Biochemist: The target is the ferritin-like metal-binding protein YciE from Terriglobus: MALKTVLLDELRDMYSAENQLVKALPKLAKGAKDKALKAAFQSHLEETKGQVLRLRSVFALLGEKPTGQHCNGMEGVIEEGADALEKDEEGASFDVGIVGAALRTEHYEIAGYEACIAMAQGLGERKIVSLLTANLREELAAAKKITKIGVPLIRRSSTEPEPEPKPKTGKEKYSAKKSKEDETKASRDL

The starting design is a 65-residue minibinder: QRYVTLELSAETLRFLIREIRRDLAEGEASPEEEEDLRSNLASAERMLAKAEANGGVYRHYRPRQ

Predicted complex (target, then binder):
């Protein structure tokens, strides 16, 4: 009883995660500035919509209702992506932040599908393994594509001039942080 | 070589559309679940129309690069 129950719980989590990502990908595509990055998000949105539909087929094969269980993990990763869209970074550095956030969403799903596939294999559910593997391959390809797009963006970011200086609070801000040094000061009392 | 990154048959899409419509008609979905169901239905209907125009299979291709 336990293995099928664990698989079903993970599938409900993945179903929620995919539906959340369907809503997040248009925002990433709109906010990204690099044209190749935008196109990658638009293409992956289409794949993600198909992955939701494939998950519904998996539930049908299990004889279970295709319902989600709110995925707090994906919600948190998506919030990190939303934070990247609100950064003050300019030039290629802005898109580099989005690449990093997007890779976290992809790898969250990659890990989830790998676990679900292993469980489905343990149950001998060959058709379910095939459907989940198709989803996994799409996630792996999306992660590879985004990483590849990120290479020239990272290189360009590393050679761009620093933006105009922000207010300098480093030394005065570090006055409060000198409490680490105060810990070593206690050890110096002879 | 080109990659087909998403492939769904018209037969599978018709089945899923019927299931999604049934779930909406039951009226038991939360507001968030209902939003997801309507989004999934719209996607499946669009993909079915394209599949029927393409020999019964919907395909999405990842650009070569």
């Amino acid at each position: 009883m336990a293995l099928k129950t664990v698989l079903l719980d993970e599938l409900r989590d993945m179903y929620s995660a995919e539906n959340q990502l369907v809503k997040a990908l248009p925002k990433l595509a709109k906010g990204a500035k690099d044209k190749a990055l935008k196109a990658a998000f638009q293409s992956h949105l289409e794949e993600t919509k198909g992955q939701v539909l494939r998950l519904r087929s998996v539930f049908a094969l299990l004889g279970e209702k295709p319902t989600g269980q709110h995925c707090n993990g994906m919600e948190g990763v998506i919030e990190e992506g939303a934070d990247a869209l609100e950064k003050d970074e300019e030039g290629a550095s802005f898109d580099v932040g989005i690449v990093g956030a997007a890779l976290r969403t992809e790898h969250y799903e990659i890990a989830g599908y790998e676990a679900c596939i292993a469980m489905a294999q343990g149950l001998g559910e060959r058709k379910i393994v095939s459907l989940l593997t198709a989803n996994l391959r799409e996630e792996l390809a999306a992660a590879k594509k985004i990483t590849k797009i990120g290479v020239p963006l990272i290189r360009r970011s590393s050679t761009e001039p620093e933006p105009e200086p922000k207010p300098k609070t480093g030394k005065e801000k570090y006055s409060a942080k000198k409490s680490k040094e105060d810990e070593t000061k206690a050890s110096r009392d002879l | 070589q080109r990659y087909v990154t998403l492939e769904l048959s018209a037969e599978t899409l018709r089945f899923l559309i019927r299931e999604i419509r049934r779930d909406l008609a039951e009226g038991e979905a939360s507001p968030e679940e209902e939003e997801d169901l309507r989004s999934n239905l719209a996607s499946a209907e669009r993909m079915l129309a394209k599949a029927e125009a393409n020999g019964g299979v919907y395909r999405h291709y990842r650009p070569r690069q």

Where does it sit?

Structural biologist: Mostly along the target helix running through S43, E46, E47, K49, G50, L53 and R56. The binder's two strands meet the acidic end, while its two helices cover target L53 and R56 and reach N19 and K23. All structures and binding effects here are computed, presumably reasonable guesses rather than measurements.

Biochemist: What does the first step, L6->N with L8->D, do?

Structural biologist: Predicted binding is essentially unchanged, so the parent sequence, our best so far, stays. In the first strand, binder position 6 leaves target G50, and D8 only grazes target R54. The binder shifts, losing hydrogen bonds to target E46 and E47 but gaining a salt bridge from its E19 to target R56, which may compensate.

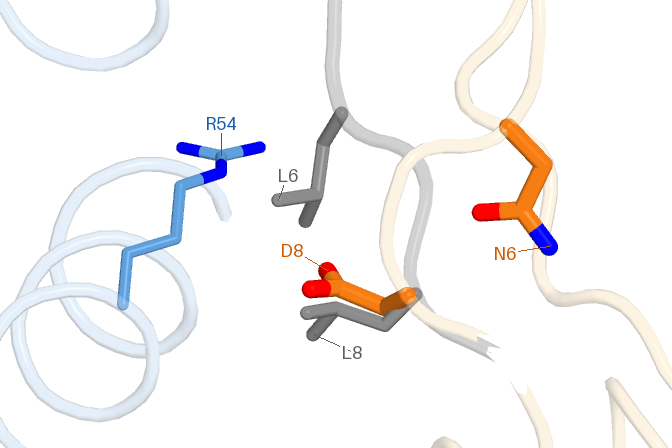
L6->N and L8->D near target R54, with the old binder overlaid on the new pose, old side chains gray, new ones orange and target residues blue. The close-ups each come from a single predicted structure, whose polar contacts are dashed; only those that persist from model to model count as bonds in the text.

Biochemist: And L6->T?

Structural biologist: The modelled interface improves, and this becomes the parent sequence. Threonine trades packing against target G50 for a hydrogen bond to target E138. In this setting, that apparently outweighs the lost bond between binder Y58 and target E46.

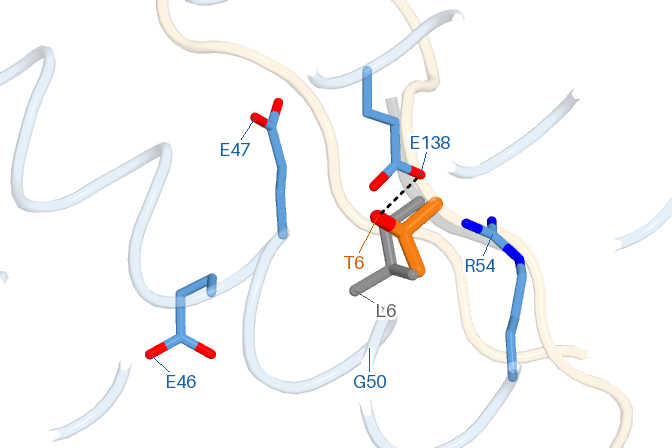
L6->T among target E46, E47, G50, R54 and E138.

Biochemist: What about T5->S with P63->D?

Structural biologist: Predicted affinity increases, and both mutations are kept. Serine retains the hydrogen bond to target E47 with less packing. Binder D63, in the second strand, only brushes target K145, as proline did. Charge attraction might help, but the contacts offer no clear explanation.

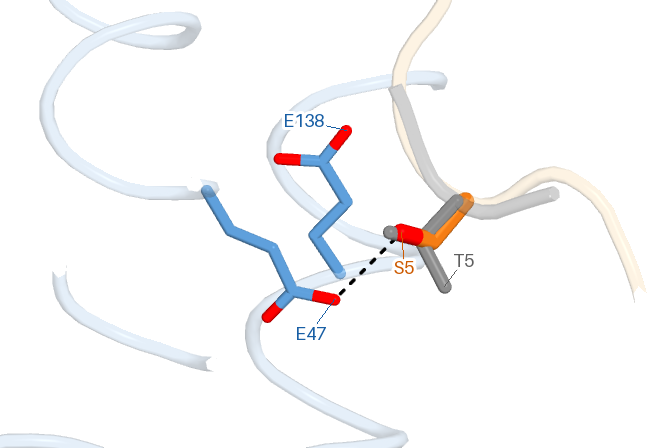
T5->S beside target E47 and E138.

Biochemist: How do E7->N, L16->I, E32->A and R62->I fare?

Structural biologist: Predicted binding is weaker, so they are dropped. Two salt bridges disappear, binder E32 to target K23 and binder R62 to target E47, and binder I16 holds target L53 but no longer R56. Losing polar partners for charged target residues plausibly hurts, though no mutation is isolated.

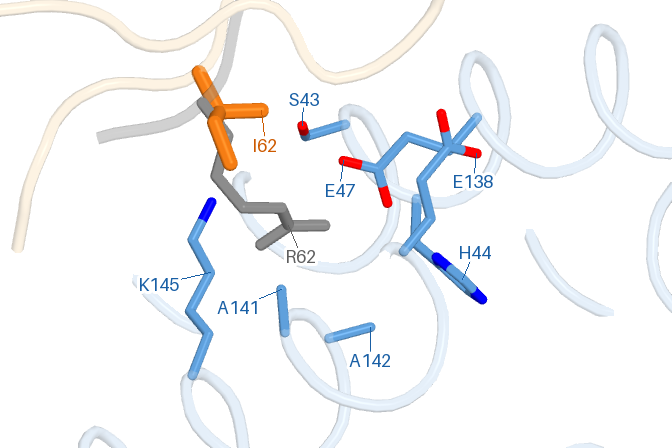
R62->I with target S43, E47, A141 and K145.

Biochemist: What happens with T12->F alone?

Structural biologist: The modelled interface deteriorates, and the parent sequence stands. The ring, on the first helix, settles against target S57, which threonine hardly reached, but binder M47 loses contact with target L53. That may be a poor exchange.

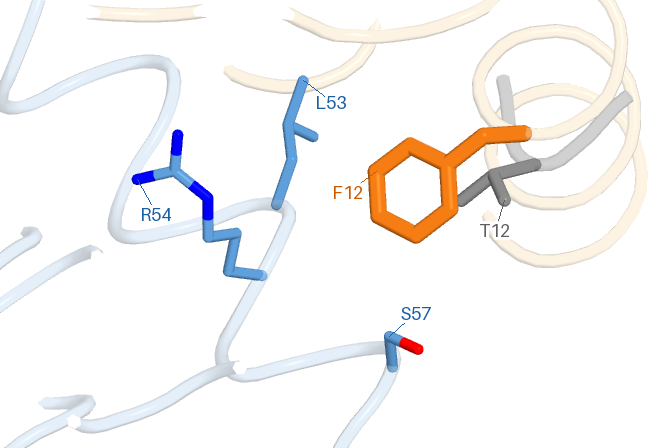
T12->F near target L53, R54 and S57.

Biochemist: And L8->V, R46->Y, H60->F and R62->K?

Structural biologist: Predicted affinity is lower, and none is kept. Binder positions 46 and 62 lose their salt bridges to target E46 and E47, while valine falls short of target L53. Phenylalanine rests on target G50 but cannot reproduce histidine's hydrogen bonds to target S43. The depleted polar network is a likely cause.

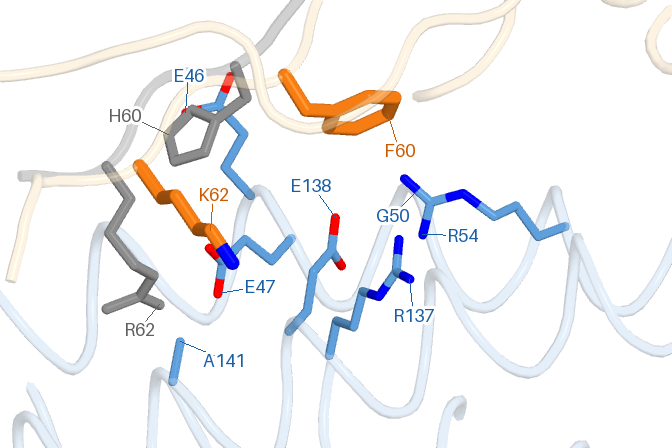
H60->F and R62->K with target E46, E47, G50 and A141.

Biochemist: What comes of N40->L with Y61->T?

Structural biologist: Predicted binding is reduced, so both are discarded. On the second helix, leucine replaces a hydrogen bond to target N19 with packing against target V52 and L53. Binder position 61 loses only a marginal contact, but binder S5 and T6 lose their hydrogen bonds, perhaps costing more than new contacts elsewhere return.

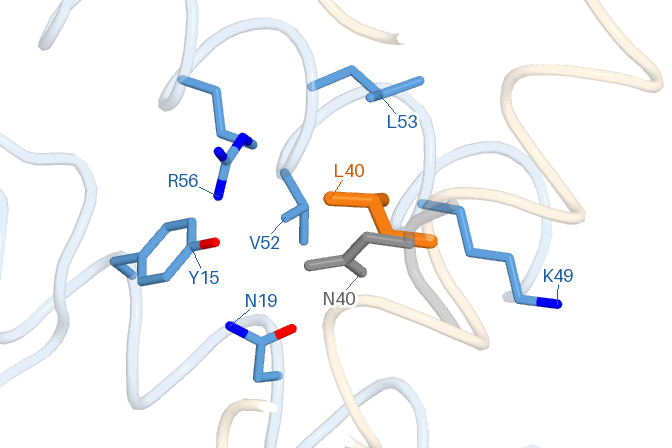
N40->L among target N19, K49, V52 and L53.

Biochemist: How about R62->L with Q65->W?

Structural biologist: Predicted affinity decreases, leaving the parent sequence in place. The terminal tryptophan lies against target K144 and K148, but leucine cannot pair with target E47, which also loses its bond to binder S5. The added packing seemingly fails to repay those losses.

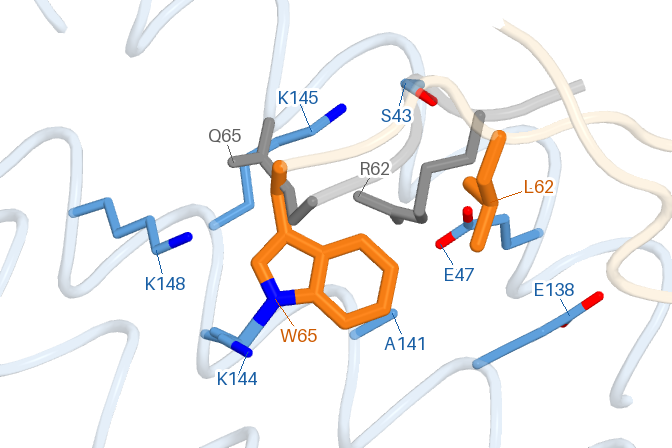
R62->L and Q65->W with target E47, A141, K144 and K148.

Biochemist: And N40->I by itself?

Structural biologist: Predicted binding is weaker, so asparagine stays. Isoleucine nestles against target K49, V52 and L53 but gives up the hydrogen bond to target N19. In this parent sequence, the bond appears to be worth more.

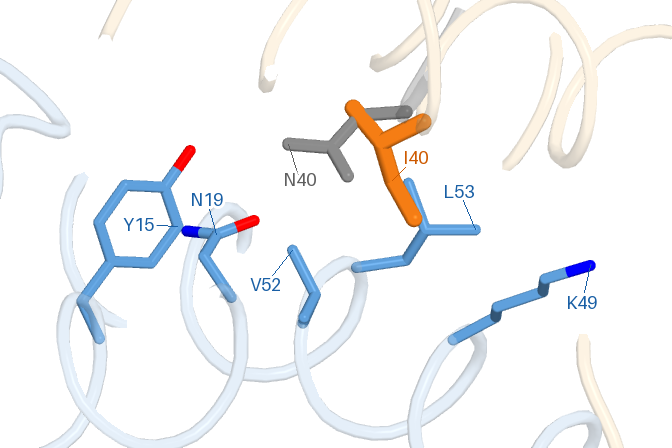
N40->I beside target N19, K49, V52 and L53.

Biochemist: What does combining T6->L, T12->F, L16->S and N40->I give?

Structural biologist: Predicted binding is stronger, and all four enter the parent sequence. Binder L6 gives up target E138 to cover E46, E47 and G50. Binder F12 now spans target L53, R54 and S57, and binder I40 again meets target K49, V52 and L53. Hydrogen bonds also form from binder S43 to target K49 and binder Y58 to target E46.

F12 and I40 each lowered predicted affinity alone, so context matters. The small binder S16 largely withdraws from target L53 and may leave room for them, but this step cannot separate the contributions.

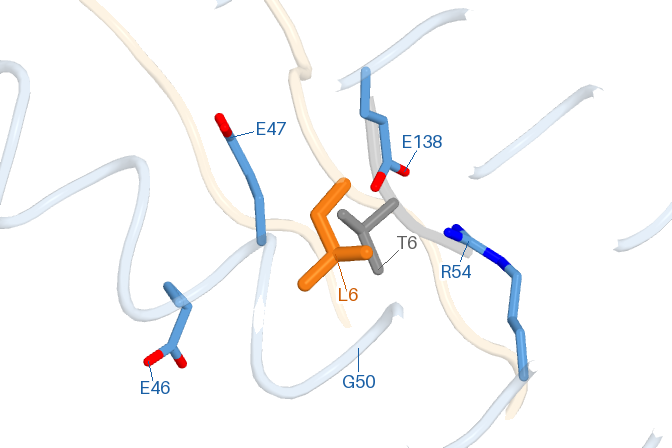
T6->L with target E46, E47, G50 and E138.

Biochemist: What about F12->E with R62->Q?

Structural biologist: The modelled interface deteriorates, and neither is retained. Glutamine replaces the salt bridge with hydrogen bonds to target S43, E47 and K145, while glutamate abandons the ring's packing on target L53, R54 and S57. That lost packing, with a charge in its place, is the likelier problem, though unproven.

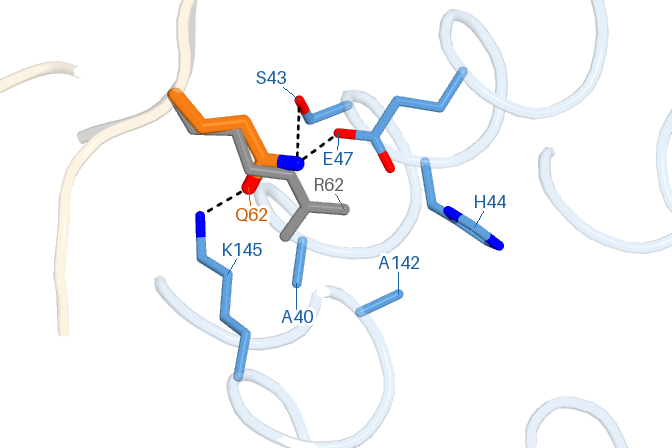
R62->Q among target S43, E47 and K145.

Biochemist: And I20->V, E26->S, D36->N and L37->Y?

Structural biologist: Predicted affinity decreases, so the parent sequence holds. Valine still meets target R56, and tyrosine makes only glancing contacts. Binder positions 26 and 36 lose salt bridges to target K65 and K23, which asparagine's new hydrogen bond to target N19 probably cannot offset.

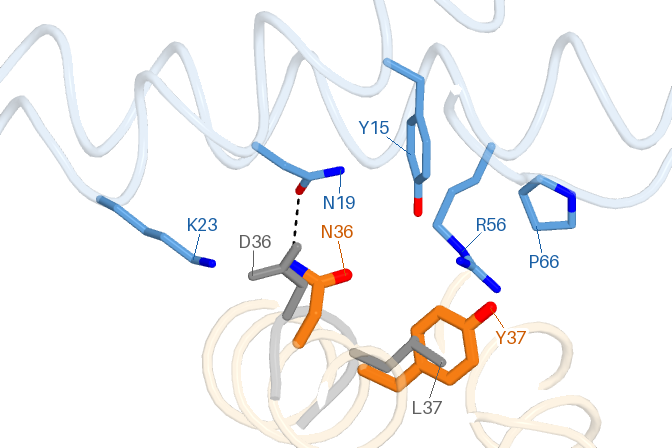
D36->N and L37->Y near target Y15, N19, K23, R56 and P66.

Biochemist: How does F12->L with R62->T turn out?

Structural biologist: Predicted binding is about the same, and the pair is not adopted. Leucine only skims the ring's patch, but binder E7 and L8 pick up target R54. Threonine hydrogen-bonds to target S43 and K145. These gains may compensate, suggesting that the arginine's salt bridge is replaceable.

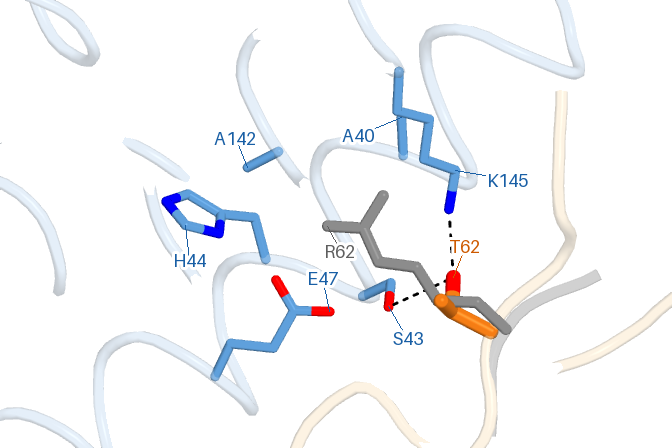
R62->T beside target S43, E47 and K145.

Biochemist: What does E28->V do?

Structural biologist: It leaves predicted affinity roughly unchanged, and glutamate stays. This binder loop residue had only a faint contact with target K65, so there was presumably little to lose.

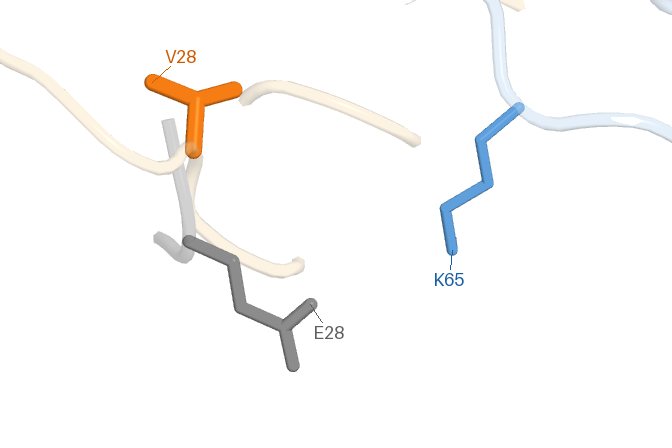
E28->V near target K65.

Biochemist: And S5->Y, I40->N, H60->N and R62->Y?

Structural biologist: Predicted binding is far weaker, and all are dropped. Binder positions 5 and 62 lose their polar links to target E47, while binder N60 bonds to it in place of target S43. Binder N40 trades packing for target N19, and the binder's tail loses its backbone bonds to target K145. The damage is probably shared.

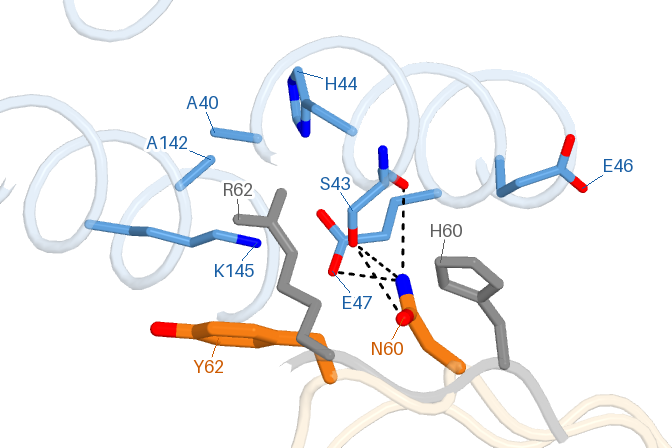
R62->Y and H60->N with target S43, E46, E47 and K145.

Biochemist: What about E26->S, I40->N, R46->A and H60->N?

Structural biologist: Predicted affinity is much lower, so the parent sequence remains. Salt bridges to target K65, E46 and K23 vanish, along with the packing of binder I40 and the contact between binder F15 and target A60. Binder N60 preserves much of histidine's role at target S43 and E46, which hints that the other losses matter more.

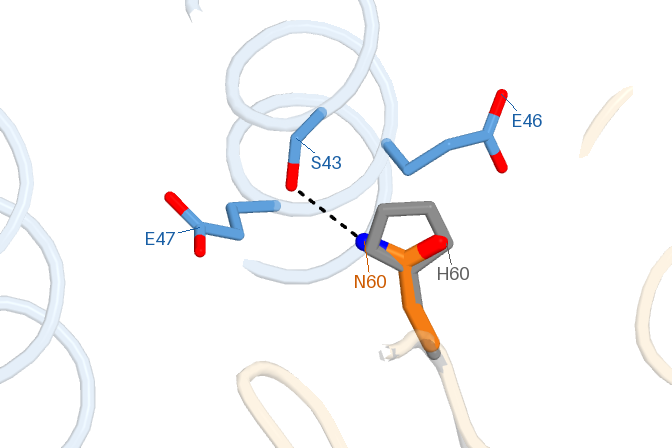
H60->N beside target S43, E46 and E47.

Biochemist: Which design is best overall?

Structural biologist: The one from the tenth step, whose predicted binding is greatly improved over the start, with a confidently modelled interface. It carries T5->S, T12->F, L16->S, N40->I and P63->D, with L6 restored: QRYVSLELSAEFLRFSIREIRRDLAEGEASPEEEEDLRSILASAERMLAKAEANGGVYRHYRDRQ

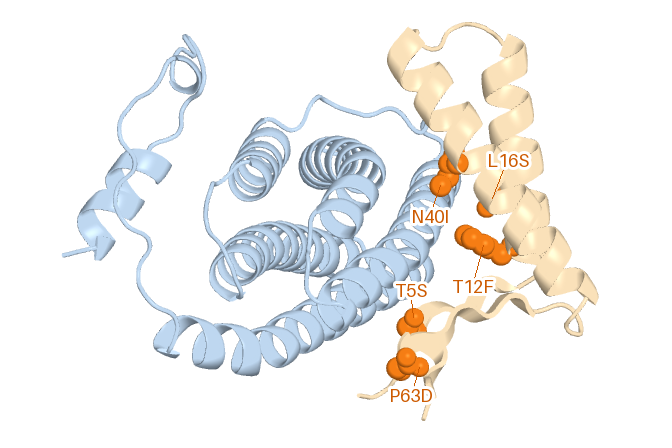
The whole final complex, with the target pale blue, the binder pale orange and side chains that differ from the start as orange spheres.

Biochemist: So what does this target want from a binder?

Structural biologist: The predictions favor a hydrophobic centre with polar partners around it. Binder L6, F12, F15 and I40 cover the target helix from E46 to A60, with F12 and I40 favored only in the combination that includes L6 and a small S16.

Acidic side chains suit the target's basic residues: binder E19 and D23 for target R56, binder E26 for target K65, and binder E32 and D36 for target K23. Target S43, E46 and E47 favor hydrogen-bonding or positive partners, supplied by binder S5, R46, Y58, H60 and R62, while the binder's tail backbone holds target K145.

The predictions disfavor designs that strip several salt bridges, put a hydrophobic residue at binder position 62 or place an acid at 12, although that evidence comes from grouped mutations. They also warn against adding hydrophobic bulk at 12 or 40 without considering the surrounding side chains.